Reading the interface between a minibinder and a RelE family toxin

The surface this binder covers combines an exposed strand edge, the face of a neighbouring helix and loops near both ends of the chain. It belongs to the target, the RelE family toxin component of a bacterial toxin-antitoxin system. The binder, an 81-residue miniprotein, lays a short strand, a loop and a helix across it.

Target sequence: MQYPDAEQPLKAWVDEAKNAQWRSPHDIKEKYKNASILKNNRVVFNIKGNEYRLIVSIFYPAGWLYIKFIGTHKQYDTIDANIIELKEFKK

Starting binder sequence: MQILMDMKKPPNKEFVIVLIKVLLNEAVDNEDFMLLESVKNVMKRFSRKDKLEVLKSVYEDQKGSKNFDIYLEFYKELMNQ

Co-folded model of the target and the binder:
């Protein structure tokens, strides 16, 4: 398995996120001072210090968090975090 | 927060497999059927070999657990007969 050092940091992030009630970017920055707040309700988390990047899109009214990207910081530098795979909501 | 996976074309399959292992175990442990469905939708795009790699790893974590029946149903649905 590649990236065995990512498993426990990811588990820790998942445990915190599933139990959180993030109602705005402010709530996220309180816990994750190094998180980057982007347009269109996107957030970039640092996983295992600066080694890995996790991009999510958050629908705050319902508390839904969509994982859009996981990768190394080098892989992150090759993509546009603002536009990587947007899901269109039908309704 | 309700965590869901929404990846159409993952740029790094090996890293996504690590993430899926974490999320699938979490979803089975907590009976989180919304997360299970989103994980299944991502995994449908994987080769049979990659599906089995994830399922084998999660089987070792879930065998003997109280929610093992949820894992088995996920296995059946994913591998679609």
């Amino acid at each position: 398995m590649q990236y065995p050092d990512a498993e426990q940091p990811l588990k820790a992030w998942v445990d915190e996120a599933k139990n959180a009630q993030w109602r705005s970017p402010h709530d996220i920055k309180e816990k994750y001072k190094n998180a980057s707040i982007l347009k269109n309700n996107r957030v970039v988390f640092n996983i295992k210090g600066n080694e890995y990047r996790l991009i999510v899109s958050i629908f705050y009214p319902a508390g839904w968090l969509y994982i859009k990207f996981i990768g190394t910081h080098k892989q992150y530098d090759t993509i546009d975090a603002n536009i990587i795979e947007l899901k269109e909501f039908k309704k | 927060m309700q965590i869901l996976m929404d990846m159409k074309k993952p740029p790094n399959k090996e890293f996504v497999i690590v993430l899926i292992k974490v999320l699938l175990n979490e979803a089975v442990d907590n009976e989180d059927f919304m997360l299970l469905e989103s994980v299944k939708n991502v995994m449908k795009r994987f080769s049979r070999k990659d599906k089995l790699e994830v399922l084998k790893s999660v089987y070792e974590d879930q065998k003997g657990s109280k929610n093992f029946d949820i894992y088995l149903e996920f296995y059946k649905e994913l591998m679609n007969q």

Every structure and outcome here is computed, with a model's assessment of the interface standing in for an experiment. Each variant is built on and compared with the current lead, the best design so far. Residues belong to the binder unless marked as the target's.

What happens when I3P and M5I alter the binder's strand, where I3 rests against target V14, A17, K18 and I67, and M5 only grazes target I67? The pair brings a large predicted loss, and the binder can no longer be placed reliably. Proline lacks a backbone NH and fits strands poorly, making it the likelier cause, though the two substitutions are not tested separately.

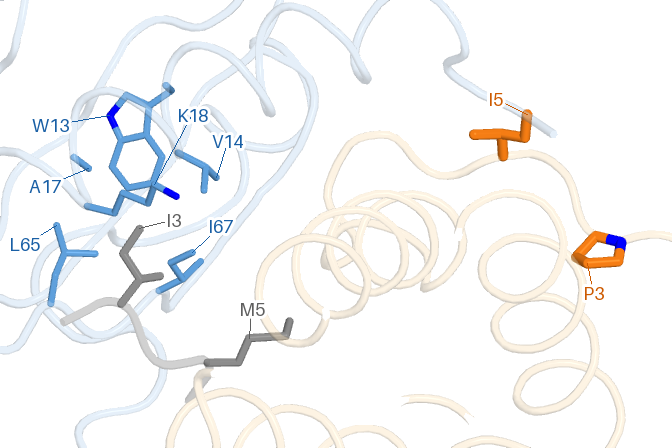
I3P and M5I are overlaid on the earlier pose near target W13, V14, A17, K18, L65 and I67, with old side chains gray, new ones orange and target residues blue. These views use one predicted model apiece and draw its polar contacts as dashes; the text goes by what most predictions agree on, which may be fewer bonds.

How does L23W fare in the first helix, where the leucine touches target V14? The predicted loss is large, and no dependable pose emerges. Both side chains are hydrophobic, so the trouble is probably tryptophan's bulk.

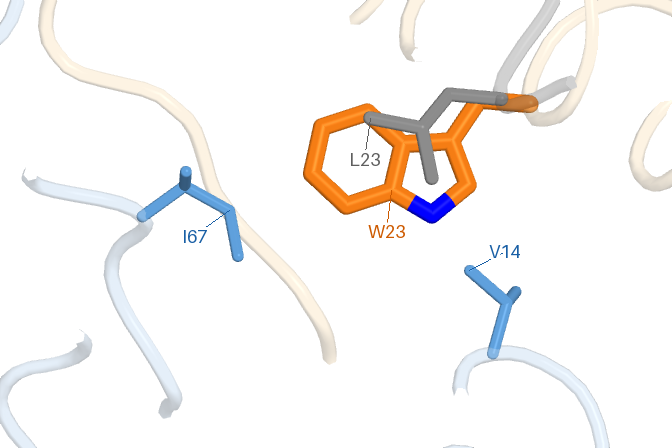
L23W is shown with target V14 and I67.

N30, in the first helix, hydrogen bonds to target K18, while V39, in the second, has no lasting contact with the target. What do N30S and V39I do together? They give a predicted gain, and this variant becomes the current lead. S30 keeps the bond to target K18 and I39 stays off the interface, so the contacts neither explain the gain nor show which substitution supplies it.

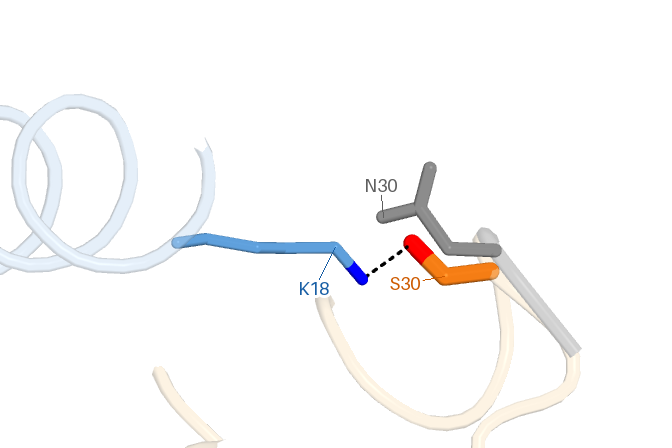
N30S appears beside target K18.

What follows from E14Y, at a first-helix position that lies against target Q2 and Y3? The result is a predicted loss. Tyrosine touches the same two residues, so the ring finds no new partner, and the contacts leave the decline unexplained.

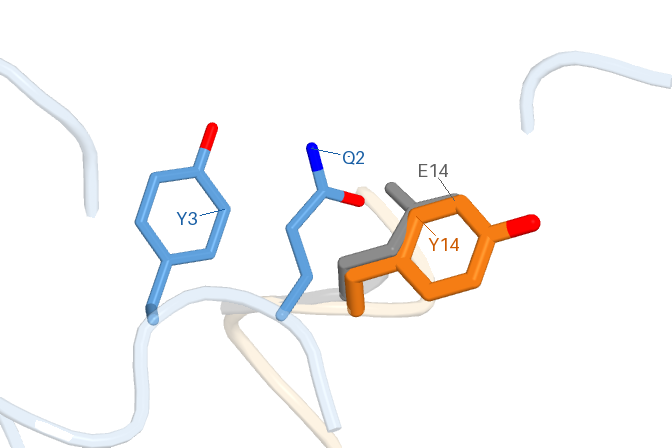
E14Y is drawn with target Q2 and Y3.

M7, in the loop after the strand, nestles against target I67, K68 and F69, and M34, in the second helix, meets target W64. What is the effect of M7D with M34S? A large predicted loss follows, with the binder's placement uncertain. Short polar side chains probably cannot cover these largely hydrophobic patches as methionine does, but either substitution could be responsible.

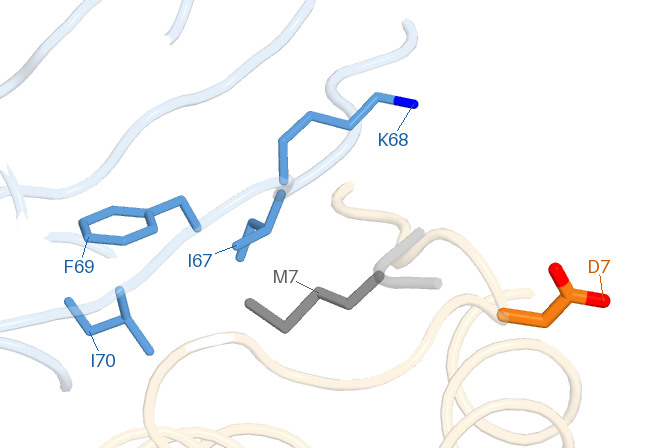
M7D is superimposed on the earlier pose beside target I67, K68, F69 and I70.

How does L19V compare with the current lead, whose leucine reaches from the first helix to target L10, I67 and I70? It registers a predicted loss. Valine retains target L10 and I70 but misses I67, and binder V18 parts from target A6. Leucine's extra length seems to help bridge the target's helix and strand.

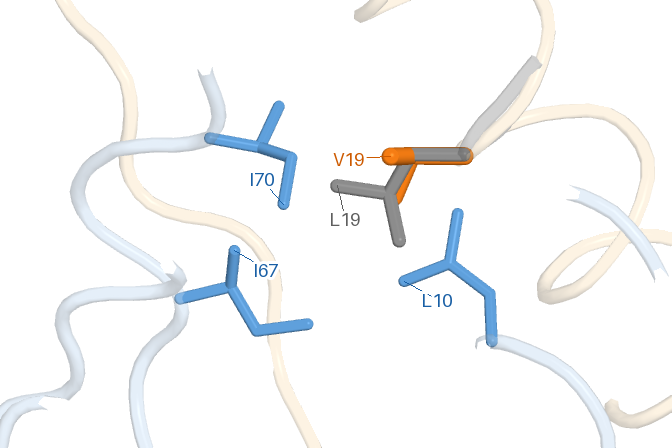
L19V is shown among target L10, I67 and I70.

Loop residue D6 leans on target Y66 and K68, forms a salt bridge with that lysine and shares a backbone hydrogen bond with target I67. What if D6V is combined with L19E, at the leucine just described? This variant suffers a large predicted loss and has no trustworthy pose. Valine cannot form a salt bridge, and glutamate would put a charge among hydrophobic side chains, so both are plausible causes.

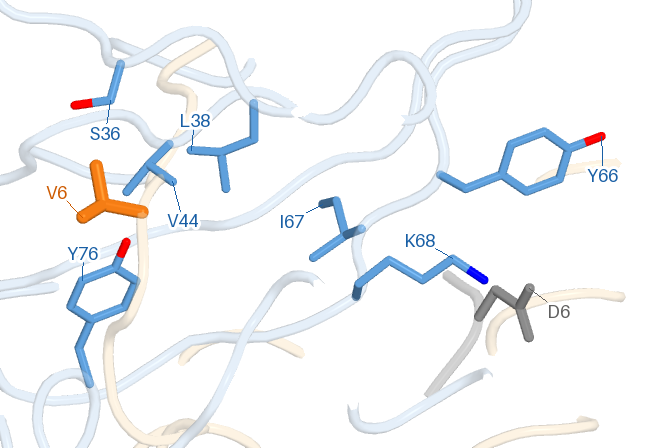
D6V is laid over the earlier pose with target S36, L38, V44, Y66, I67, K68 and Y76.

What does V22A do, given that this first-helix valine sits against target E7, L10, K11 and V14? It causes a large predicted loss. Alanine reaches only target K11. Although F15 picks up target T72, N12 loses its hydrogen bond to target Y3, V18 leaves target M1, and K21 no longer packs against target E7. The valine may help seat the whole helix.

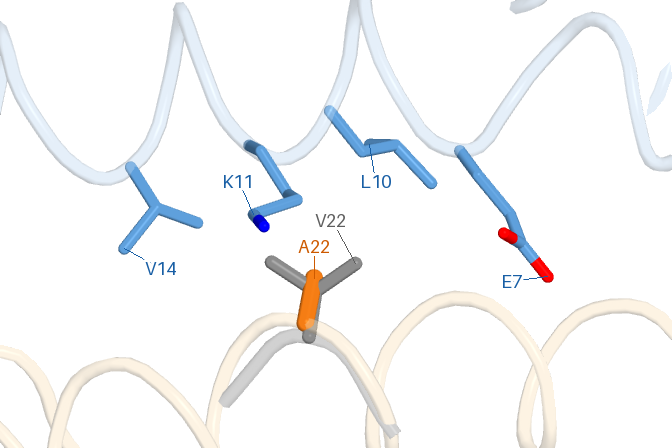
V22A faces target E7, L10, K11 and V14.

In the same helix, F15 lies among target Y3, A6, Y52, I70 and G71, and K21 forms a salt bridge with target E7. Where do F15R and K21L leave the design? The prediction is essentially unchanged, and the current lead stays. R15 keeps target Y52, I70 and G71, and adds a salt bridge to target E51 and a hydrogen bond to its backbone. L21 makes no consistent contact, and several contacts with the target's first residues disappear. The new polar interactions may offset what is given up.

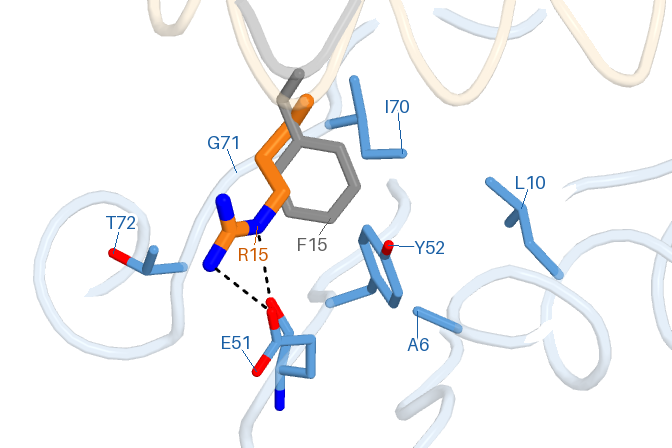
F15R is drawn with target A6, L10, E51, Y52, I70, G71 and T72.

What comes of V18Q, which replaces a first-helix valine touching target M1, Y3, A6 and E7? A predicted gain makes this variant the current lead. Glutamine still touches target M1 and Y3 and now hydrogen bonds to the backbone of target Q2 and Y3. Its amide probably suits the exposed backbone of this loop, enough to outweigh the loss of K21's salt bridge to target E7 and E14's contact with target Y3.

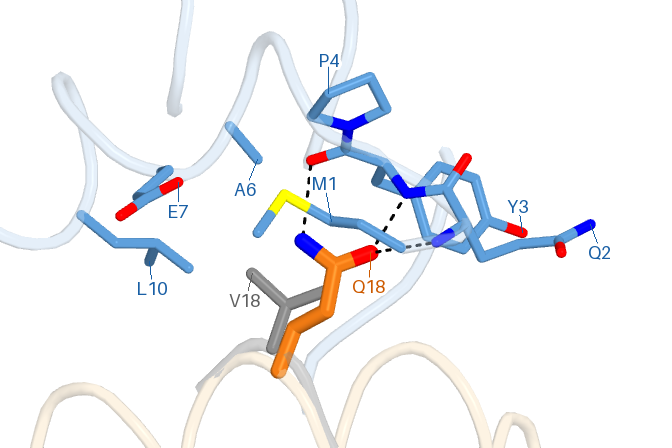
V18Q appears with target M1, Q2, Y3, P4, A6, E7 and L10.

How do M7D and F15L fare, with the methionine covering target I67, K68 and F69 and the phenylalanine in its site around target Y52? Together they produce a large predicted loss. D7 has no stable hold on the target, whereas L15 keeps all the phenylalanine's partners except target A6. That points toward position 7 as the main cause, without proving it.

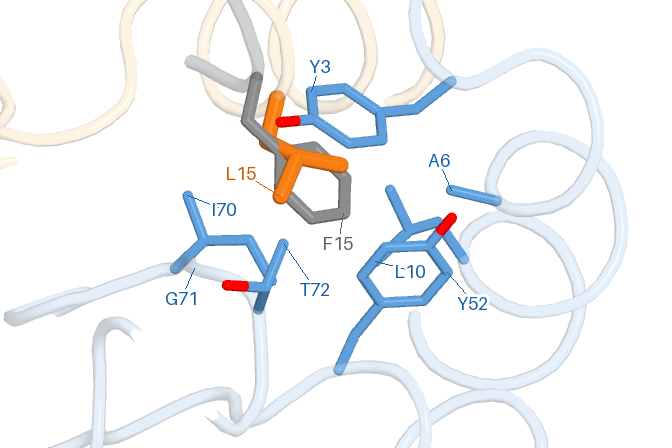
F15L is shown among target Y3, A6, L10, Y52, I70, G71 and T72.

Strand residue L4 pairs its backbone with target L65 and I67 and rests on target Y66, near the salt bridge from D6 to target K68. What happens with L4I and D6E? The predicted loss is large. The backbone bonds and salt bridge survive, and I4 adds target W64, but E6 stops packing against target K68 and I3 loses target V14 and A17. This stretch appears sensitive to side-chain shape even when chemistry is conserved, though each substitution's share is unknown.

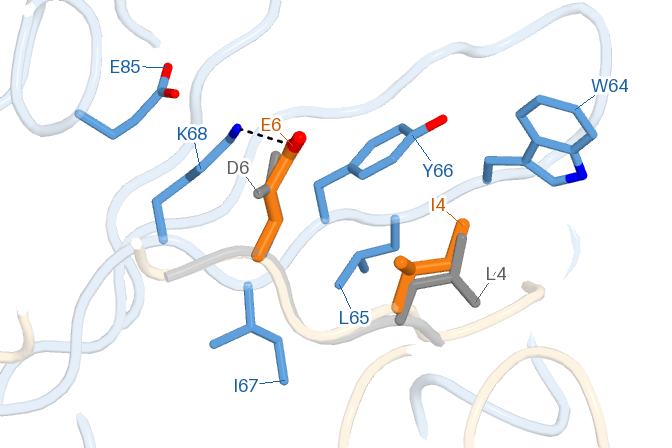
D6E and L4I are shown with target W64, L65, Y66, I67, K68 and E85.

What about M7Y with F15I, again changing the methionine on target I67, K68 and F69 and the ring beside target Y52? The variant shows a large predicted loss. Y7 touches target K68 and F69 but misses I67, I15 misses target A6, and Q18 loses its bond to target Q2. A rigid ring may be unable to follow methionine's path, although isoleucine could also contribute.

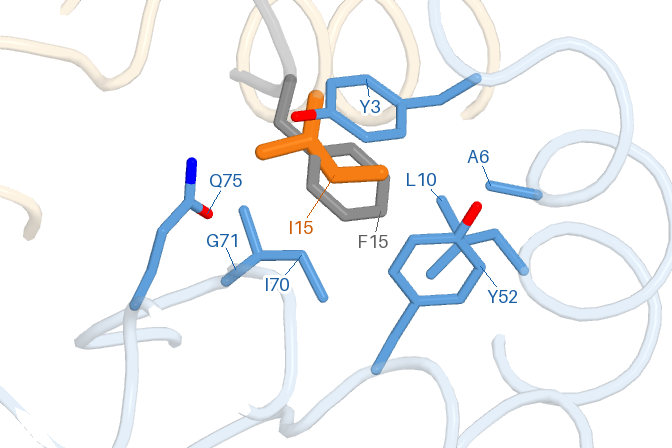
F15I is drawn with target Y3, A6, L10, Y52, I70, G71 and Q75.

L4 meets the target strand through its backbone and also lies on target Y66, so what does L4E do alone? It leads to a large predicted loss. E4 keeps those contacts, but the binder shifts, and despite some new contacts elsewhere, binder M1 loses its backbone bonds to target A17, K18 and A20. A charge beside target Y66 may unsettle how the strand sits.

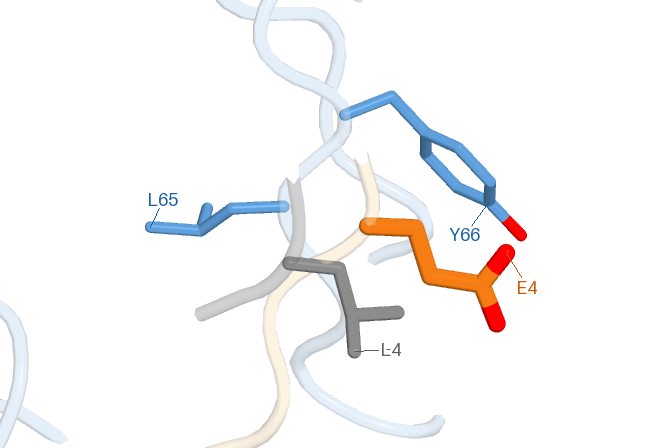
L4E appears next to target L65 and Y66.

V16, in the first helix, just brushes target I70, and L78, in the fourth, has no persistent target contact. How do V16T and L78V turn out? They yield a predicted gain, and both join the current lead. Neither new residue engages the target any further, but P11 now touches target I84, and D6 is no longer close to the like charge of target E85. A subtle repositioning may be the reason, and neither substitution can be credited alone.

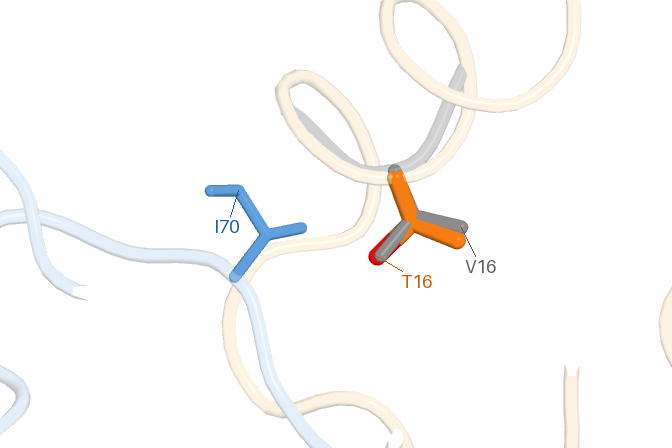
V16T is shown near target I70.

What is the effect of N12R, at a loop asparagine that hydrogen bonds to target Y3 and Q75? A large predicted loss results. Arginine makes neither bond and only skims target Q75, while P11 loses target I84. The longer side chain probably overshoots a gap that asparagine spans neatly.

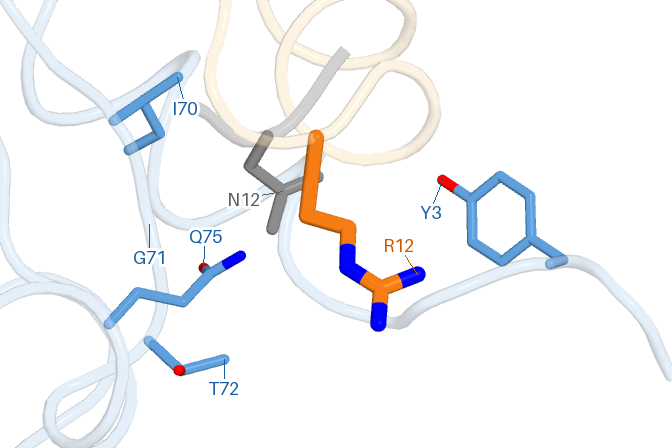
N12R is drawn with target Y3, I70, G71, T72 and Q75.

And how does N12Y fare in place of that same link to target Y3 and Q75? It too gives a large predicted loss. Tyrosine lies against target F69 and Q75, but both hydrogen bonds are gone, suggesting that ring contacts cannot replace the small amide's polar ones.

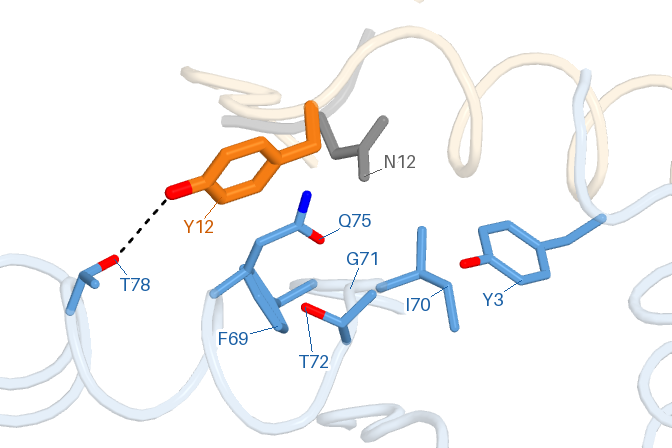
N12Y appears with target Y3, F69, I70, G71, T72, Q75 and T78.

What do M7F and F15K do, replacing the methionine on target I67, K68 and F69 and the phenylalanine around target Y52 and I70? They incur a large predicted loss, leaving no reliable pose to inspect. A poorly fitting ring at position 7 would agree with the tyrosine variant, but lysine's charge in the largely hydrophobic site at 15 may matter too.

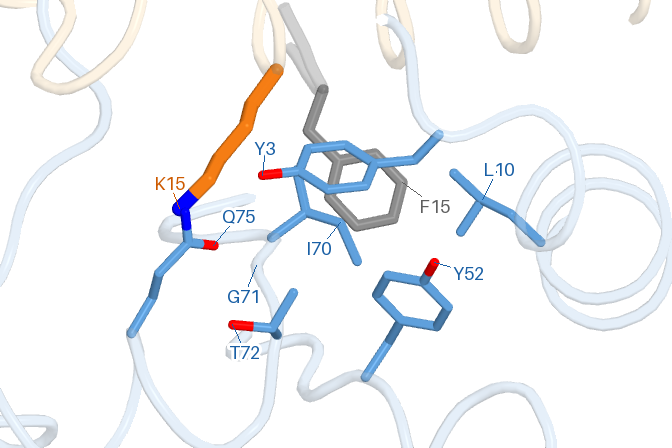
F15K is overlaid on the earlier pose with target Y3, L10, Y52, I70, G71, T72 and Q75.

The best design overall carries V16T, V18Q, N30S, V39I and L78V. It shows a large predicted gain over the start, and its interface is modelled with confidence.

Final binder sequence: MQILMDMKKPPNKEFTIQLIKVLLNEAVDSEDFMLLESIKNVMKRFSRKDKLEVLKSVYEDQKGSKNFDIYLEFYKEVMNQ

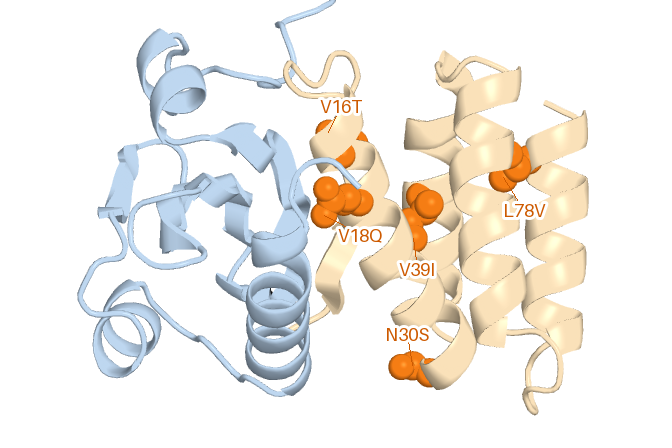
The whole final complex is shown with the target pale blue, the binder pale orange and the side chains that differ from the start as orange spheres.

Against this target, the predictions favor a binder strand whose Q2 and L4 pair with the backbone of target G63, L65 and I67, while binder M1 bonds to the backbone of target A17, K18 and A20. They favor leucine at 4 and, on the evidence of paired substitutions only, isoleucine at 3, aspartate at 6 facing target K68, and flexible methionine at 7.

Along the first helix, they favor hydrophobic side chains of the proper size: leucine at 19, valine at 22 and leucine at 23. Phenylalanine fills the site at 15, though arginine is tolerated there alongside K21L. Amides suit the target's N-terminal loop, with asparagine at 12 linking target Y3 and Q75 and glutamine at 18 bonding to the backbone. Farther along the helix, E26 and S30 offer polar partners to target K18.

The predictions weigh against proline or glutamate at the tested strand positions, aspartate or rings at 7, long or bulky residues at 12, tyrosine at 14, smaller side chains at 19 or 22, and tryptophan at 23. They leave more room for modest substitutions at the rim of the interface and away from it.